Researcher: The target is a DUF6950 domain-containing protein from Rhizobium, and the binder is a nanobody. Residues are numbered sequentially along each chain.

Target sequence: MALTVLDAFIADMAQKPFCWRNLNCGLELADWWRVNHGIDPAADLRGVVTDAADAEQLIADRGGLVSLVSAIATKAGAVGSAGDRPGDFGVIEVAGVQYCAILSSSGRWIVKAERGVAGFRDCTVLAAWSI

Starting nanobody: QVQLQESGGGLVQPGGSLRLSCAASGRTSNIVFMSWFRQAPGKEREFVATASMRVDRTFYADSVQGRFTVSRDNAKNTVYLQMNSLKPEDTAVYYCAIIINASRVDEYDYWGQGTQVTVSS

Here is the predicted structure of the unmutated complex.
């Protein structure tokens, strides 16, 4: 049962198909920002990526996932966070792999999967911002 | 300060409809979400639906998806909850609540007094 707007957003995110055309590796964070702030910080990236190789190339061209997300967050005016409040968003690392993630009300970092979402408590927070 | 005024509750038969309104007044320019919650006797308060005040997006609890619709009037800072195909289990006090601080999306800043919806034959 959804307890807050954050939970409802995550439930909606879980139902969406994963689509490389919209650069889904970080675009859920942009959607989370957009429903809260009214501005799409990733508008110029939507539809640029058509597959995993395109996404990897874009991330590499921008200096890595942390660098890409940080640049977008800075442009949007996001305030840095320790990643300890529900609704915080950022980049986490689990078993050597970096993911864009949103901190849930339960204390798990939620990552969009191809179908549904995955949640992690044991992860390294590489960078985080307040929503 | 923001004040919330709910209206539209009442008694209705199963299968019927009601439309609830929640009007916000005061310092309303910072409202990010306007949400509906409900609480049945002896139960915990539960999320029903919300509208973003920033973009045209709405979100629903599973139990009401397809039966309830949230709409908004940004000029009036008002949201509506259209409740169709009502069931006895929808009986509850319905509350309007708002978030005005985006960094605290798990905490609602202001709550209305509630409006009673009763669904019984």
């Amino acid at each position: 049962m959804a307890l807050t707007v954050l939970d409802a957003f995550i439930a909606d995110m879980a139902q969406k198909p994963f689509c490389w055309r919209n650069l889904n590796c970080g675009l859920e964070l942009a959607d989370w920002w957009r429903v809260n702030h009214g501005i799409d910080p990733a508008a110029d990236l939507r539809g640029v990526v058509t597959d995993a190789a395109d996404a990897e190339q874009l991330i590499a061209d921008r200096g890595g996932l942390v660098s890409l997300v940080s640049a977008i967050a800075t442009k949007a005016g996001a305030v840095g966070s320790a990643g300890d409040r529900p609704g915080d968003f950022g980049v986490i690392e689990v078993a050597g792999v970096q993911y864009c993630a949103i901190l849930s009300s339960s204390g798990r970092w939620i990552v969009k999967a191809e179908r549904g979402v995955a949640g992690f408590r044991d992860c390294t927070v590489l960078a985080a911002w307040s929503i | 300060q923001v004040q919330l005024q709910e209206s539209g509750g009442g008694l209705v038969q199963p299968g019927g409809s009601l439309r609830l309104s929640c009007a916000a007044s005061g310092r309303t320019s910072n409202i990010v979400f306007m949400s509906w919650f409900r609480q049945a006797p002896g139960k915990e308060r539960e999320f029903v639906a919300t509208a973003s005040m920033r973009v045209d997006r709405t979100f629903y609890a599973d139990s009401v998806q397809g039966r309830f619709t949230v709409s908004r009037d940004n000029a009036k800072n008002t949201v509506y909850l259209q409740m169709n195909s009502l069931k006895p289990e929808d009986t509850a006090v319905y509350y309007c609540a708002i978030i005005i601080n985006a960094s605290r999306v798990d905490e609602y800043d202001y709550w209305g007094q509630g409006t009673q919806v009763t669904v019984s034959s």

How does this starting design sit?

Modeller: All the binding verdicts here come from computed interface scores, not experiments, and the structures are modelled too. In the model, the nanobody covers the target's N-terminal stretch, the helix after it and the segment from Trp32 to Gly38. In CDR1, binder Val32 rests on target Asn36, while Phe33 sits against Val5, Val35 and Asn36. In CDR2, Thr50 meets Val5, Ser52 hydrogen-bonds to the backbone of Val35, Arg54 lies on Asn36 and His37, and Val55 contacts Arg34, Val35 and Gly38. Arg57 forms a salt bridge with Asp12, near the like charges of Lys16 and Arg34, and Phe59 covers Ala8, Phe9, Asp12 and Val35. In CDR3, Val105 touches Trp32 and Ile131, and Asp106 touches Pro86. Framework residues Glu46 and Phe47 reach the target's first residues.

Researcher: Take F33R, T50V and R54K together, changing Phe33, Thr50 and Arg54 in the contacts you just described. Is this mutant predicted to show enhanced affinity over the current lead, which is still the starting design?

Modeller: No, its predicted affinity is greatly diminished, so the starting design stays. The model gives no reliable placement, so there are no new contacts to read. A charged Arg33 probably suits the two target valines poorly, but three mutations came together and the blame can't be divided.

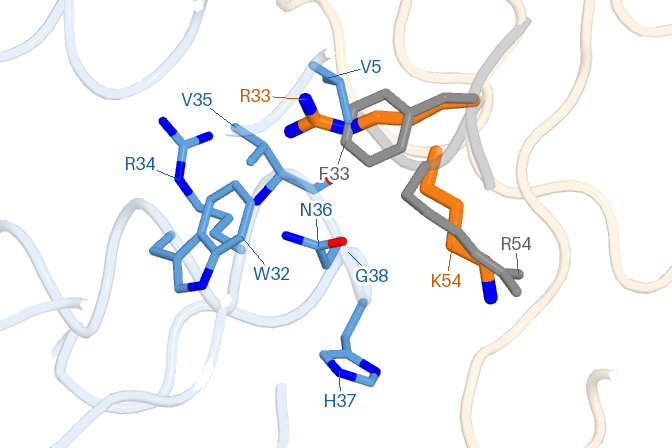
F33R and R54K, with the old side chains in gray, the new ones in orange and target residues including Val5, Val35, Asn36 and His37 in blue. The close-ups each come from a single predicted structure, whose polar contacts are dashed; only those that persist from model to model count as bonds in the text.

Researcher: Now F33S alone, swapping the ring on Val5, Val35 and Asn36 for a small hydroxyl side chain. Should it go into the affinity-maturation round?

Modeller: No; it is predicted to undermine binding severely, and the lead is unchanged. Again the model finds no dependable pose. With only one mutation, the loss does trace to position 33. Serine is likely too small and too polar to replace the ring's contact with the valines.

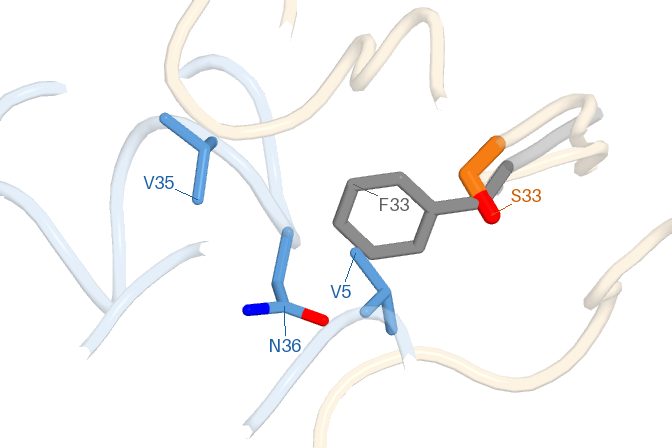
F33S beside target residues Val5, Val35 and Asn36.

Researcher: What about F33L, V55A and Y108M? Phe33 has the contacts just named, Val55 touches Arg34, Val35 and Gly38, and Tyr108 only grazes Thr4 and Val5. Would this make the binder better?

Modeller: Probably not; it looks much worse in the predictions, and the starting design is kept. No trustworthy pose emerges. Leu33 stays greasy but has no ring, and Ala55 is smaller than valine. Either could cost contact, though this mutant can't say which matters.

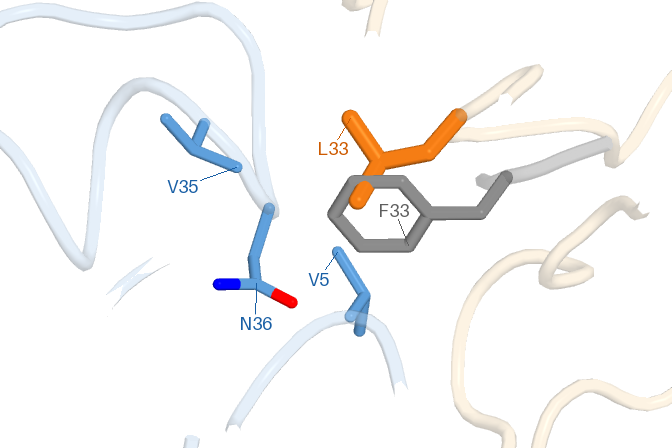
F33L beside target residues Val5, Val35 and Asn36.

Researcher: F59M changes the CDR2 phenylalanine on Ala8, Phe9, Asp12 and Val35. Would it leave the binder binding the target any differently from the current lead?

Modeller: Yes, more weakly, by prediction: a plain loss, though not as heavy as the earlier ones. The lead stands. The mutant's pose is too uncertain to give contacts. Methionine is also hydrophobic, so the likeliest difference is the missing aromatic ring.

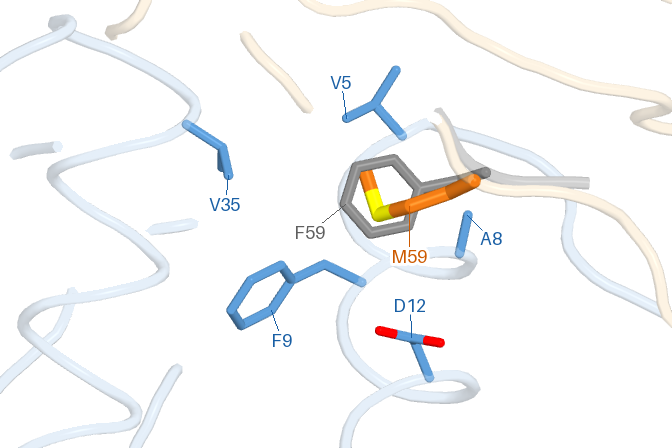
F59M beside target residues Val5, Ala8, Phe9, Asp12 and Val35.

Researcher: Next, I99G with A102P in CDR3. Ile99 lightly touches Val5, and Ala102 is at the edge of Asn36, His37 and Ile131. Does this mutant still hold onto the target as well as before?

Modeller: No, it is predicted to hold on far less well, and the starting design remains the lead. There is no firm pose. Glycine removes Ile99's side chain and probably loosens the loop, while proline stiffens it. The pair doesn't show which change hurts.

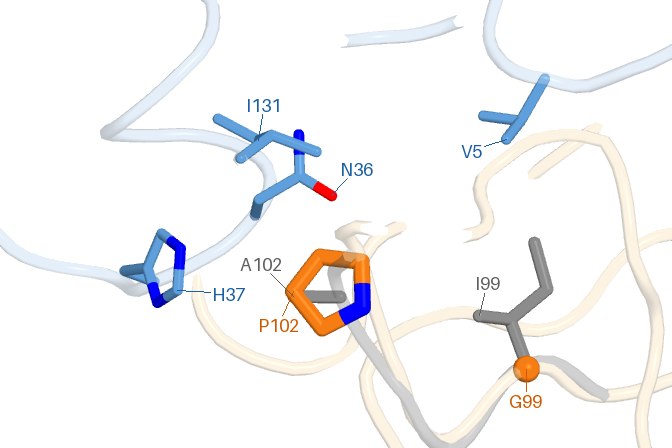
I99G and A102P beside target residues Val5, Asn36, His37 and Ile131.

Researcher: Now R57W, S103T and V105P. Arg57 has its salt bridge to Asp12 and also lies on Val35, Ser103 is at the margin of Arg85 and Ile131, and Val105 sits on Trp32 and Ile131. Should this be considered a gain-of-binding mutant?

Modeller: Yes, it is predicted to gain binding, and it becomes the current lead. Trp57 now covers Ala8, Phe9 and Val35 and hydrogen-bonds to Asp12. Pro105 keeps Trp32 and Ile131, adds Leu6, and makes a backbone-to-backbone hydrogen bond with Leu6. Thr103 has no lasting contact. Nearby, Ile99 settles on Val5 and Asp106 reaches Thr4, while Glu46 loses Met1. The broad aromatic surface of Trp57 may help, but the three mutations aren't yet separated.

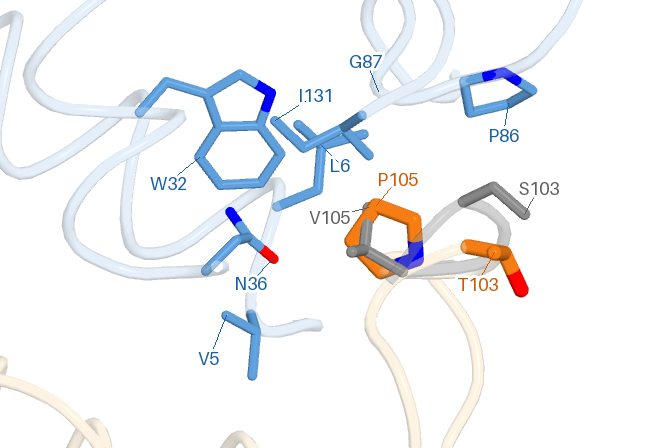
S103T and V105P beside target residues including Leu6, Trp32, Pro86 and Ile131.

Researcher: On that new lead, try R54Y, A102F and Y108E. Arg54 hydrogen-bonds to the backbone of Asn36 and lies on His37, Ala102 touches Asn36, and Tyr108 now sits on Thr4 and Val5. Is enhanced affinity predicted?

Modeller: No, the predicted affinity is far lower, so the lead from the previous round stays. The pose can't be trusted. Glu108 would put a negative charge beside Val5, a plausible fault, but two bulky aromatics arrive with it and the cause stays open.

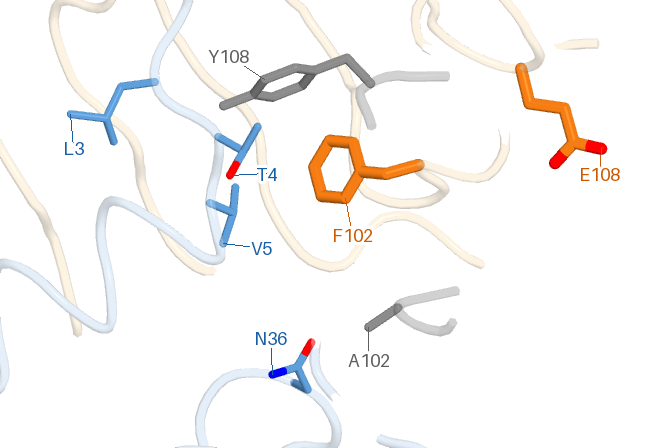
A102F and Y108E beside target residues Leu3, Thr4, Val5 and Asn36.

Researcher: A102P returns, this time with Y108N. Ala102 touches Asn36, and Tyr108 rests on Thr4 and Val5. Should the pair go into the affinity-maturation round?

Modeller: Yes; it is predicted to boost binding, and this mutant is the new current lead. Pro102 still lies on Asn36, and Asn108 keeps no steady contact with the target. The contacts alone don't explain the gain. A stiffer loop at Pro102 is one possibility, but the two mutations aren't separated.

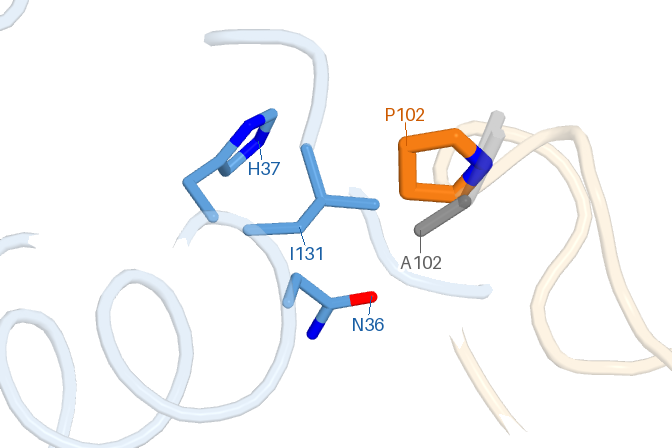
A102P beside target residues Asn36, His37 and Ile131.

Researcher: Next come V55T and D106I. Val55 touches Arg34, Val35 and Gly38, and Asp106 lies on Thr4 and Pro86. Would they make the binder better?

Modeller: Probably not; the prediction is much worse, and the lead is kept. No contacts can be read with confidence. Thr55 is close to valine in size but more polar, which may suit Val35 less. Ile106 gives up a negative charge. Their shares of the loss are unknown.

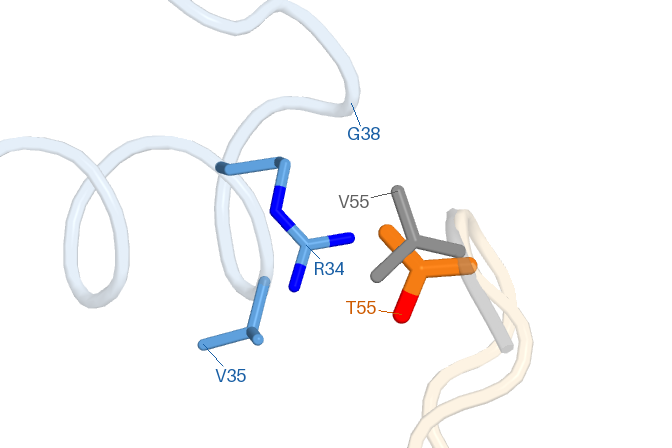
V55T beside target residues Arg34, Val35 and Gly38.

Researcher: W57R puts the original arginine back, in place of a tryptophan on Ala8, Phe9 and Val35 with a hydrogen bond to Asp12. Would the binder bind any differently from the current lead?

Modeller: Yes, far more weakly, by prediction, so Trp57 stays. Arg57 regains its salt bridge with Asp12 and still touches Val35, but it loses Ala8 and Phe9 and again sits near Lys16 and Arg34. The aromatic surface probably outweighs a salt bridge made so close to like charges. This single mutation shows that Trp57 matters in the current lead.

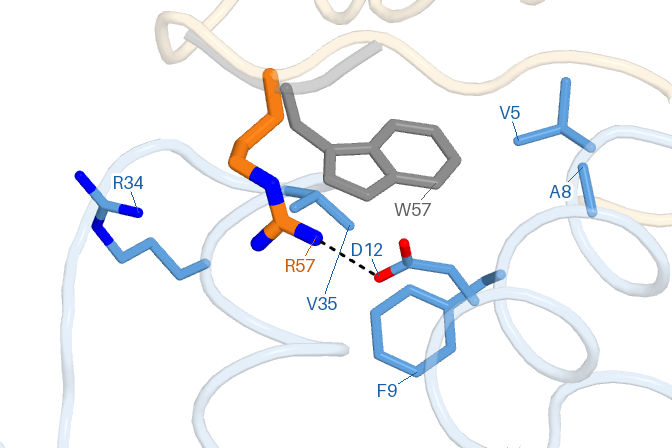
W57R beside target residues including Ala8, Phe9, Asp12, Arg34 and Val35.

Researcher: T50G trims a CDR2 threonine that only skims Val5 and Ala8. Does the mutant still hold onto the target as well as before?

Modeller: No, it is predicted to hold on much less well, and the lead is unchanged. The pose is unreliable. Such slight contacts don't account for so large a drop. Glycine's added backbone flexibility may be part of it.

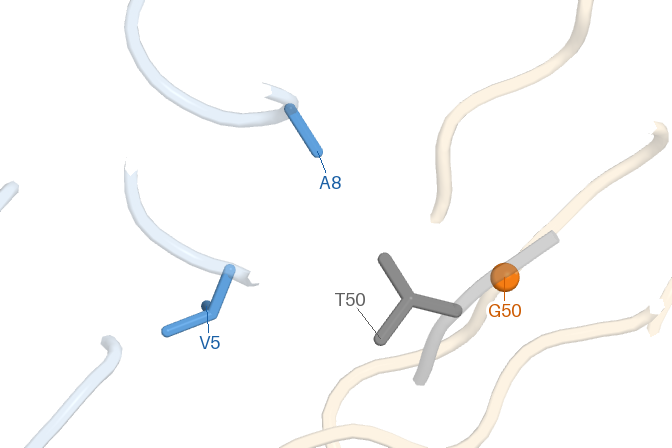
T50G beside target residues Val5 and Ala8.

Researcher: Consider F33S, I99R and D106S. Phe33 lies on Val5, Val35 and Asn36, Ile99 on Val5, and Asp106 on Thr4 and Pro86. Is this a gain-of-binding mutant?

Modeller: No, it is predicted to lose binding heavily, and the lead stays. Ser33 keeps only a faint touch on Val5. Arg99 stays on Val5 and gains a hydrogen bond to Asn36, while Ser106 merely skims Thr4, Leu6, Pro86 and Ser105. Losing the ring at 33 is the likely main fault, since F33S alone also fared badly in the starting design, but the other two may contribute.

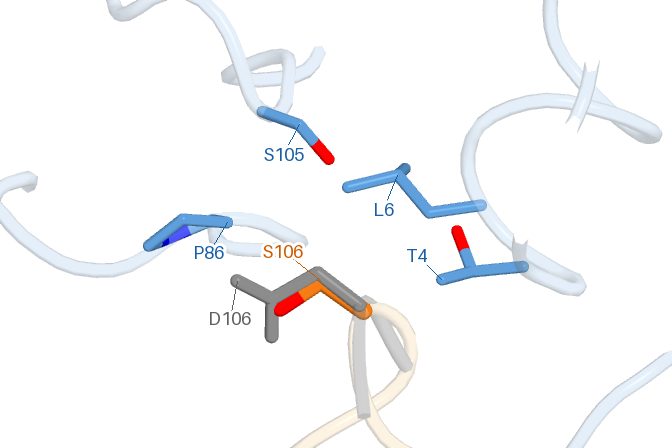
D106S beside target residues Thr4, Leu6, Pro86 and Ser105.

Researcher: T103N changes a CDR3 threonine that hovers near Arg85, Pro86, Ser130 and Ile131. Is enhanced affinity predicted over the current lead?

Modeller: Yes, enhanced, by prediction, and Asn103 is carried forward in a new lead. Asn103 now rests on Ile131, and neighbouring Pro102 adds His37 to its contact with Asn36. Asparagine's slightly larger side chain probably helps it reach Ile131.

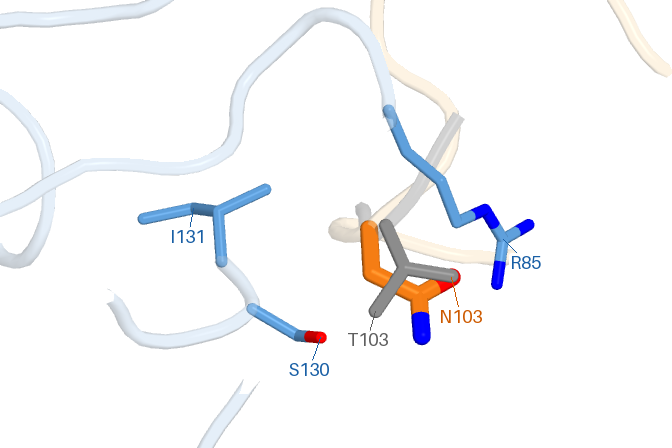
T103N beside target residues Arg85, Ser130 and Ile131.

Researcher: Then V32I, V55K and P102L. Val32 sits on Asn36, Val55 on Arg34, Val35 and Gly38, and Pro102 on Asn36 and His37. Should they go into the affinity-maturation round?

Modeller: No; together they are predicted to undermine binding badly, and the lead stands. The model offers no secure pose. Lys55 would bring a positive charge towards Arg34, a likely problem, but the other two mutations can't be cleared.

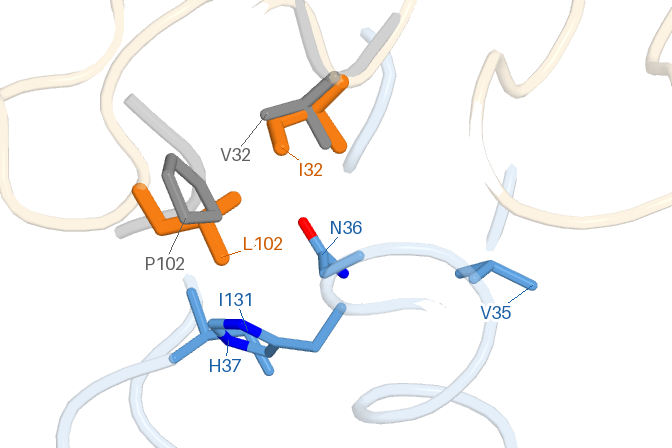
V32I and P102L beside target residues Val35, Asn36, His37 and Ile131.

Researcher: F59S removes the ring that now lies on Ala8, Ala11 and Asp12. Would that make the binder better?

Modeller: Probably not; it looks far worse in the predictions, and Phe59 is kept. Ser59 hydrogen-bonds to the backbone of Ala8, and Trp57 gains Val5. In exchange, Phe37 leaves Ala2, Arg54 leaves His37, and Glu44 loses its hydrogen bond to the backbone of Met1. One small polar contact probably can't replace the hydrophobic cover.

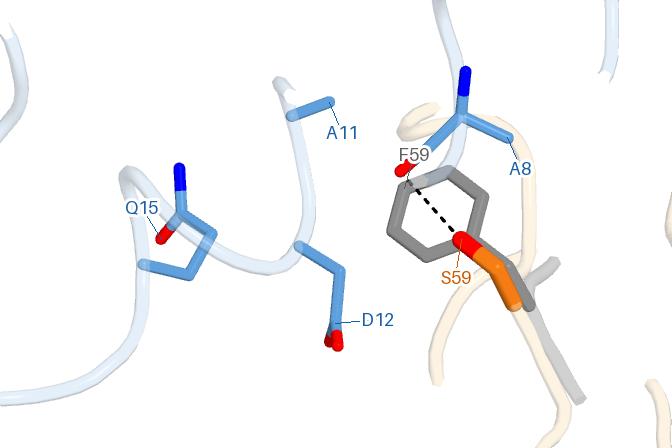
F59S beside target residues Ala8, Ala11, Asp12 and Gln15.

Researcher: Last, F33M, at the ring on Val5, Val35 and Asn36. Would it leave the binder binding any differently from the current lead?

Modeller: Yes, far more weakly, by prediction, so the lead is unchanged. Met33 keeps Val5 but loses Val35 and Asn36. Ser52 and Glu44 lose their hydrogen bonds to the backbones of Val35 and Met1, though Asn108 gains one to the backbone of Leu3. Methionine is hydrophobic too, so the flat ring itself is probably what counts.

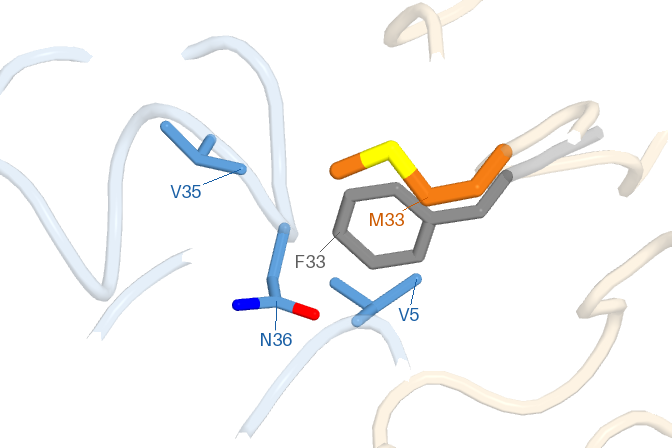
F33M beside target residues Val5, Val35 and Asn36.

Researcher: So which design finishes on top?

Modeller: The T103N mutant, predicted to be far better than the start. It carries R57W, A102P, S103N, V105P and Y108N.

Final design: QVQLQESGGGLVQPGGSLRLSCAASGRTSNIVFMSWFRQAPGKEREFVATASMRVDWTFYADSVQGRFTVSRDNAKNTVYLQMNSLKPEDTAVYYCAIIINPNRPDENDYWGQGTQVTVSS

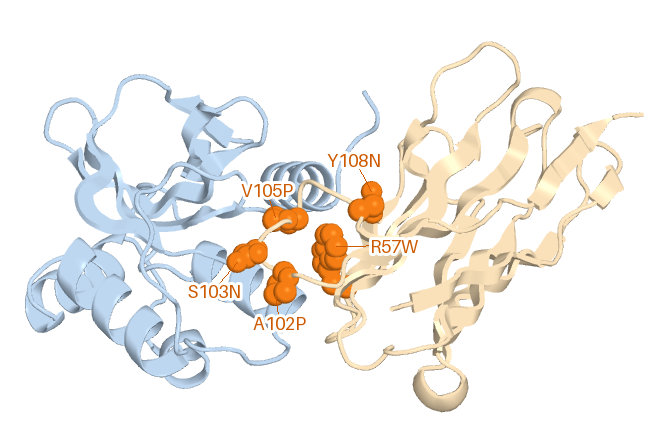
The whole final complex, with the target in pale blue, the nanobody in pale orange and the side chains that differ from the start as orange spheres.

Researcher: What does this target want from a binder?

Modeller: The predictions favor aromatic side chains at three places. Phe33 covers Val5, Val35 and Asn36; serine and methionine each fail there alone, and arginine and leucine fail in combinations. Phe59 covers the helix at Ala8, Ala11 and Asp12, and neither methionine nor serine replaces it. Trp57 spans Ala8, Phe9 and Val35 while hydrogen-bonding to Asp12, and is strongly preferred to arginine.

In CDR3, they favor Asn103 on Ile131. Pro105, beside Leu6, Trp32 and Ile131, and Pro102, on Asn36 and His37, belong to improved designs but lack proof of their own: Pro105 was never tested alone, and Pro102 appears in both a losing and a winning pair.

Thr50 is best left alone, since glycine there is costly. Keeping Val55 small and hydrophobic, Ile99 hydrophobic and Asp106 acidic is the cautious choice, as every change at those positions came in a losing combination. Above all, avoid putting small, polar or charged side chains where the rings at 33 and 59 meet the target's hydrophobic surface.